# Side-chain changes in a minibinder against Pseudobacteroides CheX

A phenylalanine at the very end of the target chain marks this site, where it forms a hydrophobic patch beside an exposed strand edge. The target is a putative chemotaxis phosphatase, CheX, from Pseudobacteroides, possibly a single domain of it, and the binder has 67 residues. All structures and outcomes here come from computation, and none is measured.

Target sequence: MRAEAKTSMTVLHHCFVEALCEAVEKMTGFCVCETSKDCEIKSTDISGAMILSGERNALFVVSVSRKTALNLISFMVGEDADHLSEEELSDGISELVNMAAGIAKIKLLDSDKKFNLSSPFAVTGDNIRITVKKHIERYEYTIGCEDVVLGIGIFYF

Starting binder: QKYTVNSPKAGISFEVDTSAEVLIDLMKNIIITVGDEDDDEDVDELFEENEEYIEEFEEYVEEEEEQ

The binder's third strand pairs with the target strand around Arg129 and Thr131. Its first helix covers target Ile51, Leu59 and Phe157, its second strand lies on target Phe121, and its second helix rests on target Thr131 to Lys133. Every change is made in the binder and compared with the parent, the best design so far.

Trial 1. With Gly35 to Ser, the binder is predicted to bind about as tightly as the parent. In this loop after the third strand, serine keeps the main-chain hydrogen bond with target Asp126 but loses the bond to target Arg129, which therefore seems dispensable. The starting design remains the parent.

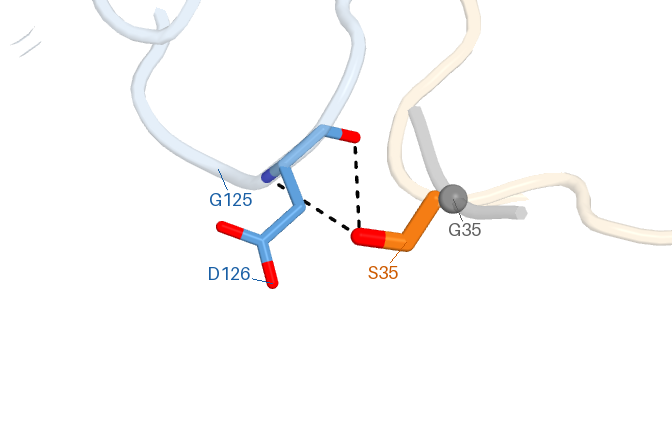
Gly35 to Ser near target Gly125 and Asp126, with the old residue in gray, the new one in orange and target residues in blue. Throughout, dashed lines are the polar contacts of just the one model drawn; the text follows the consensus of the predictions, so the two can differ.

Trial 2. In the modelled complex, the variant with Ser7 to Val and Val43 to Ala binds more favorably than the parent. Loop residue Ser7 has no steady contact, whereas valine packs on target Val123, which binder Ile12 now releases. In the second helix, the smaller Ala43 only grazes target Thr131, where valine packed. Binder Asp17 gains a backbone hydrogen bond to target Ser119, and binder Val16 leaves target Ile51. The new hydrophobic contact may help, but neither change is tested alone. Both are carried forward.

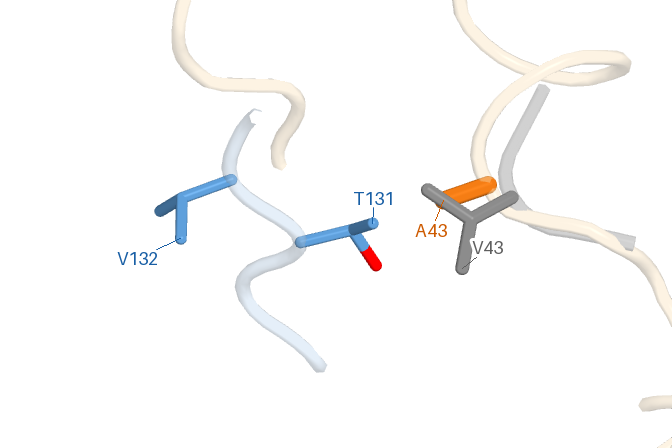
Val43 to Ala beside target Thr131 and Val132.

Trial 3. As a result of Glu15 to Leu and Leu46 to Met, much predicted affinity is lost. Glu15, in the second strand, only brushes target Ser119 to Phe121, and leucine finds no firmer hold. Met46, in the second helix, loses leucine's packing on target Thr131, and the contacts of binder Val7 and Asp17 also lapse. These modest shifts do not fully explain so large a drop. The parent is kept.

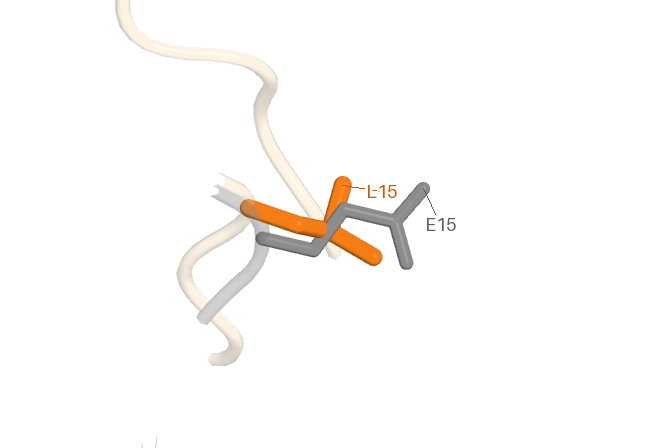
Glu15 to Leu, with no target residue near enough to be drawn.

Trial 4. Asp17 to Gln with Ile32 to Lys is expected to leave the binder far less able to bind. No reliable pose emerges. In the parent, Asp17 bonds to target Ser119 from the second strand, and Ile32, in the third, lies loosely against target Val123, Ile128 and Ile130. A charge may be costly among these nonpolar groups, although the two changes are not separated. Both are discarded.

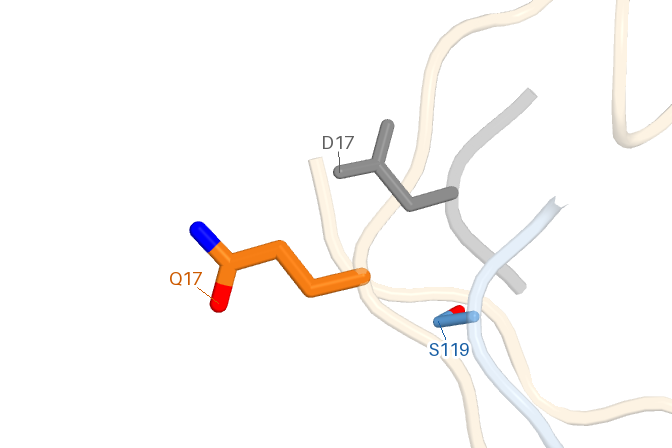
Asp17 to Gln near target Ser119, overlaid on the parent's pose.

Trial 5. With Glu15 to Phe and Asn29 to Pro, the binder is predicted to bind far less tightly. The model cannot place it with confidence. Glu15 makes little contact in the parent, but Asn29, at the end of the first helix, pairs its backbone with target Lys133, bonds to target His135 and packs on target Ile136. Proline lacks an amide hydrogen and restricts the backbone, so it may disrupt this junction, though Phe15 could also contribute. Neither is kept.

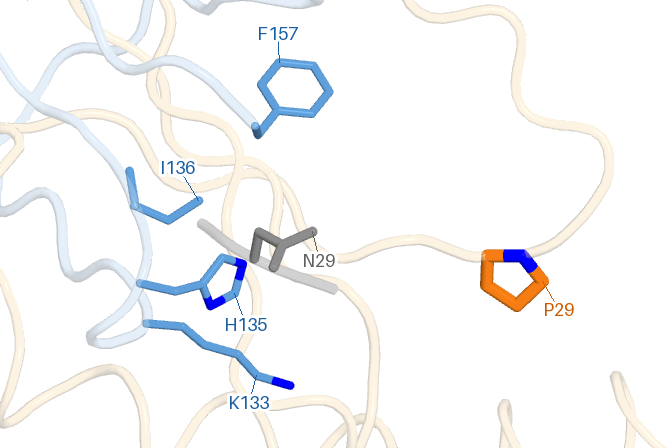
Asn29 to Pro, superposed on the parent's pose, with target Lys133, His135, Ile136 and Phe157.

Trial 6. The Phe47 to Tyr variant is predicted to bind less favorably than the parent. From the second helix, phenylalanine packs on target Thr131, Val132 and Lys133. Tyrosine adds hydrogen bonds to the backbone of the last two but stops packing on Val132, while binder Val7, Asp17 and Leu46 lose their contacts. Accommodating the hydroxyl probably costs more than its bonds return. Phe47 stays.

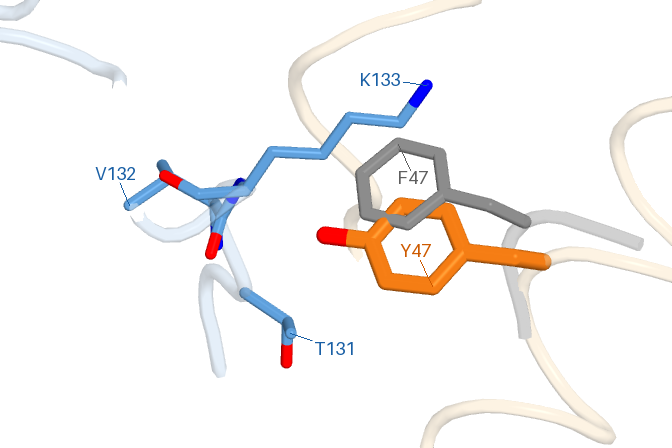
Phe47 to Tyr against target Thr131, Val132 and Lys133.

Trial 7. Following Lys28 to Tyr and Asp38 to Glu, predicted affinity falls. Position 28, in the first helix, keeps its backbone bond to target Lys133, and the longer Glu38 reaches from its loop to pack on target Arg129, where aspartate had no steady contact. Elsewhere, binder Asn29 loses its bond to target His135, and Ile12 replaces Val7 on target Val123. The contacts point to no clear cause, and the parent stands.

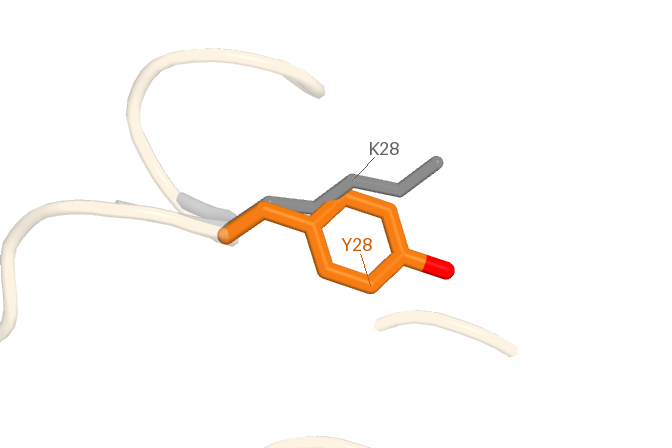
Lys28 to Tyr, with no target residue within drawing range.

Trial 8. Asp17 to Glu is expected to leave the binder about as able to bind. Glutamate keeps the backbone bond to target Ser119 and adds main-chain pairing with it. Because these bonds use the binder's backbone, side-chain length probably matters little. The change is not adopted.

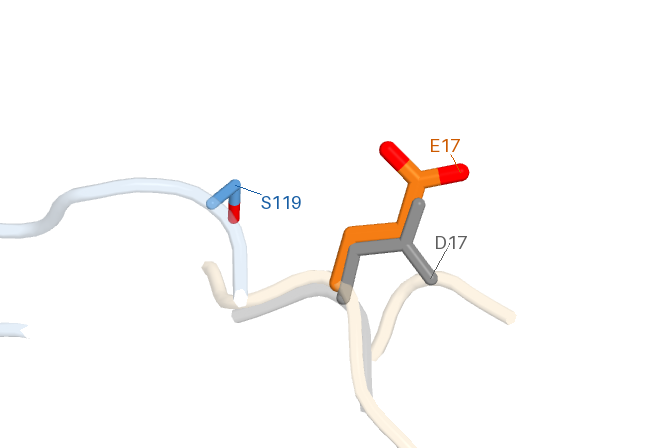
Asp17 to Glu next to target Ser119.

Trial 9. With Asn29 to Leu, the modelled binder holds the target less tightly. Leucine keeps the main-chain pairing with target Lys133 and packs on target Lys133, Ile136 and Phe157, but its side chain cannot hydrogen-bond to target His135. The backbone bonds of binder Lys28 and Asp17 also disappear. A small polar residue seems to suit this junction better than extra hydrophobic surface, and Asn29 is retained.

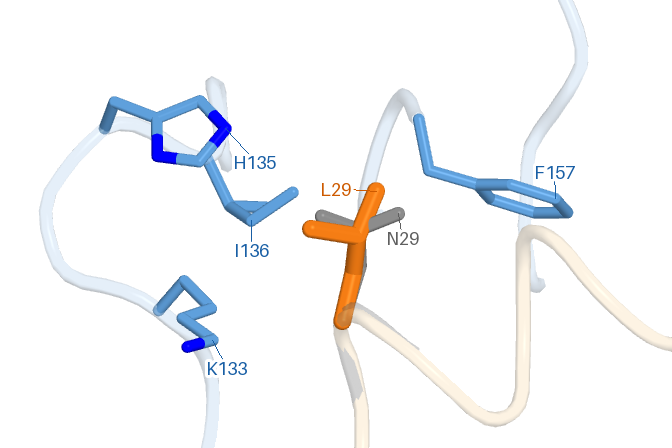
Asn29 to Leu among target Lys133, His135, Ile136 and Phe157.

Trial 10. In the computed complex, the Glu37 to Asp variant binds about as favorably as the parent. Either acid only skims target Arg129 from this loop, so shortening the side chain probably has little to disturb. The parent is unchanged.

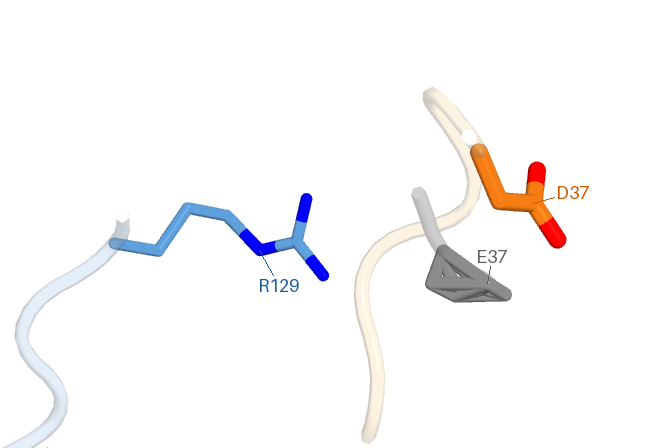
Glu37 to Asp near target Arg129.

Trial 11. As a result of Ile30 to Thr, predicted affinity is lost. At the start of the third strand, isoleucine packs on target Leu59, Val132 and Phe157, whereas threonine holds only Val132. Binder Leu46 also leaves target Thr131. The smaller, polar side chain likely underfills this hydrophobic pocket, and Ile30 stays.

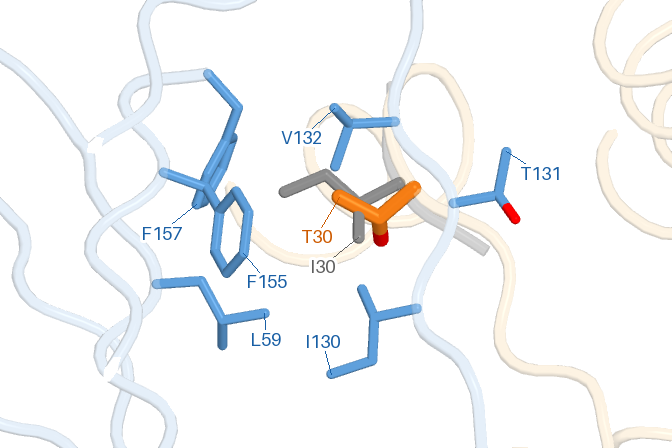
Ile30 to Thr amid target Leu59, Val132, Phe155 and Phe157.

Trial 12. Asn29 to Arg with Val34 to Leu is predicted to leave the binder much less able to bind. The variant has no dependable pose. Arginine puts a long, positive side chain near target Lys133 and His135, and leucine enlarges a third-strand residue that packs on target Gly125. Either could interfere with strand pairing, and neither is carried forward.

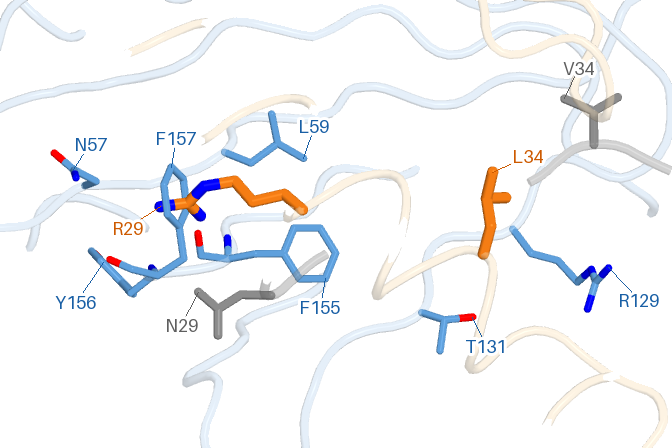
Asn29 to Arg and Val34 to Leu, laid onto the parent's pose, with target Asn57, Leu59, Arg129, Thr131 and Phe157.

Trial 13. With Asp17 to Asn and Lys28 to Gln, the binder appears in the model to bind about as tightly. Asn17 keeps its bond to target Ser119 and adds main-chain pairing, while Gln28 keeps the backbone bond to target Lys133. Both contacts survive the loss of charge, as backbone bonds can. The parent remains.

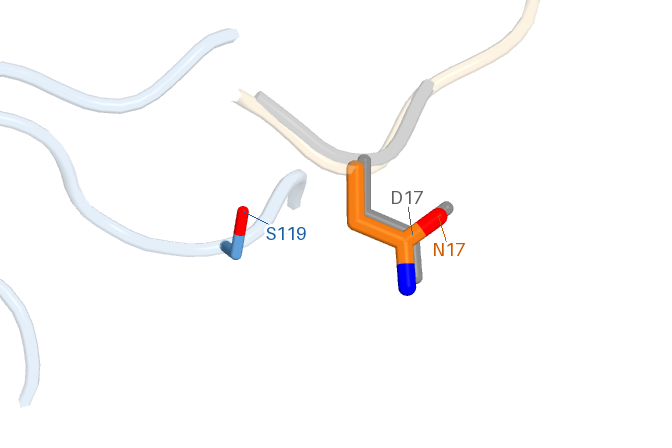
Asp17 to Asn beside target Ser119.

Trial 14. In the modelled complex, the Leu26 to Phe variant binds about as favorably as the parent. From the first helix, both side chains pack on target Ile51, Leu59 and Phe157. Binder Val16 regains target Ile51, while Val7 and Lys28 lose their contacts. The patch seems to accept a ring without rewarding it, and the change is set aside.

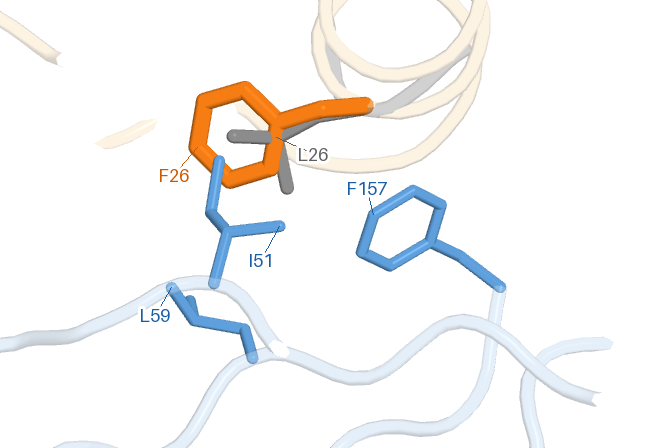
Leu26 to Phe against target Ile51, Leu59 and Phe157.

Trial 15. After Asp17 to Glu and Ile31 to Val, predicted affinity is essentially neither gained nor lost. Glu17 bonds to target Ser119 as in trial 8, and Val31 preserves the third strand's main-chain pairing with target Thr131. Valine, like isoleucine, is beta-branched and favors strands, which may explain the tolerance. Neither change is adopted.

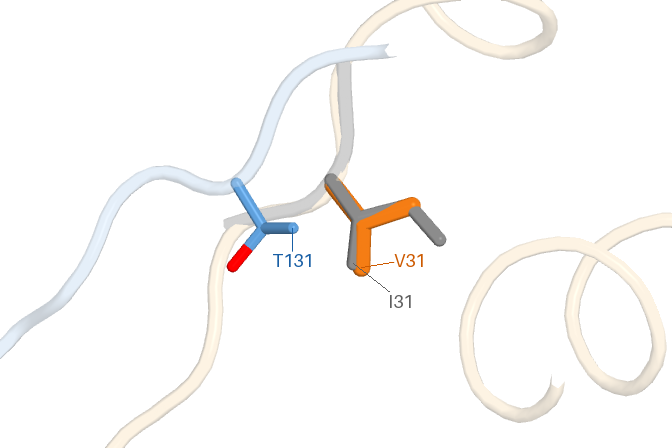
Ile31 to Val opposite target Thr131.

Trial 16. Ile32 to Asp with Thr33 to Gln is expected to leave the binder far less able to bind. No trustworthy pose is found. In the parent, Ile32 faces nonpolar target residues and Thr33 pairs its backbone with target Arg129. Losing both beta-branched residues may weaken the third strand. As in trial 4, position 32 also gains a charge, but again alongside another change. Both are discarded.

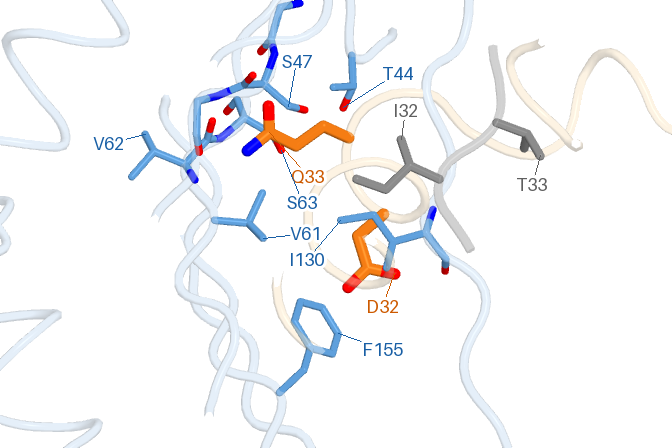
Ile32 to Asp and Thr33 to Gln on the parent's pose, with target residues including Ile46, Val61, Ile130 and Phe155.

Trial 17. With Leu26 to Met, the binder is predicted to bind more tightly. Methionine packs on target Ile51, Leu59 and Phe157, just as leucine and phenylalanine do, so the contacts alone do not explain the gain. Its flexible, unbranched chain may fit the patch more closely than either. The change is kept.

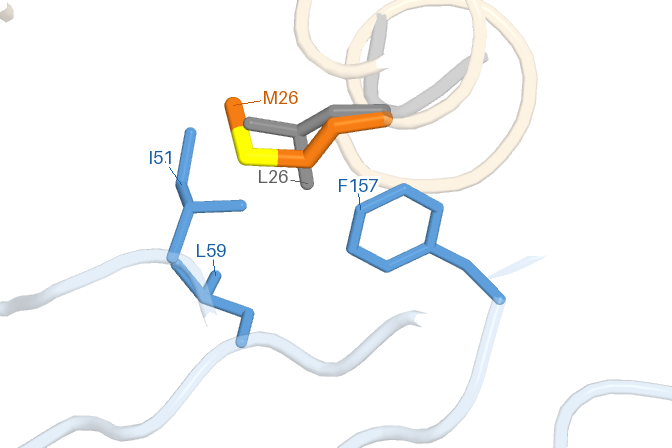
Leu26 to Met against target Ile51, Leu59 and Phe157.

The best design overall carries Ser7 to Val, Leu26 to Met and Val43 to Ala. It is predicted to bind better than the starting design, with a confidently modelled interface.

Final binder: QKYTVNVPKAGISFEVDTSAEVLIDMMKNIIITVGDEDDDEDADELFEENEEYIEEFEEYVEEEEEQ

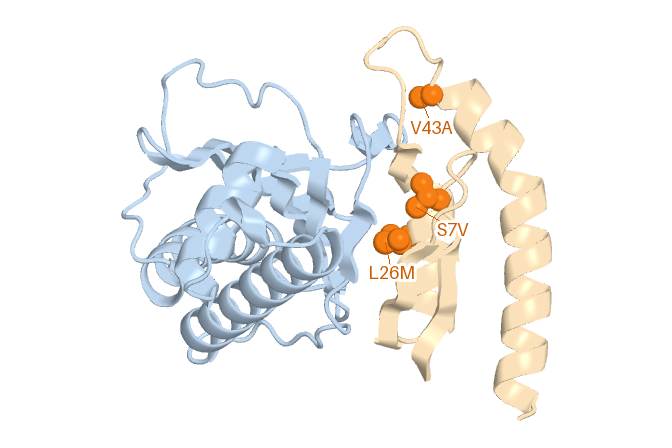
The final complex, with the target in pale blue, the binder in pale orange and side chains that differ from the start as orange spheres.

For this target, the predictions favor a binder strand paired with the edge from Asp126 to Lys133 and flanked by hydrophobic packing. On the patch around target Leu59 and Phe157, they favor methionine at binder position 26 and isoleucine at 30. Binder position 47 does better with phenylalanine than tyrosine, and 29 does best with asparagine, although its bond to target His135 is absent from the final model. Binder Phe14 and Val16 cover target Phe121, Leu46 rests on target Thr131, and Val7 and Ala43 are favored as a pair.

Binder positions 17, 28, 31, 35 and 37, which make backbone bonds or only light contact, tolerate conservative changes. The predictions argue against threonine at 30, leucine at 29 and a hydroxyl on the ring at 47. Less certainly, since these are seen only in paired changes, they also argue against a charge at 32, proline or arginine at 29, and large hydrophobic residues at 15.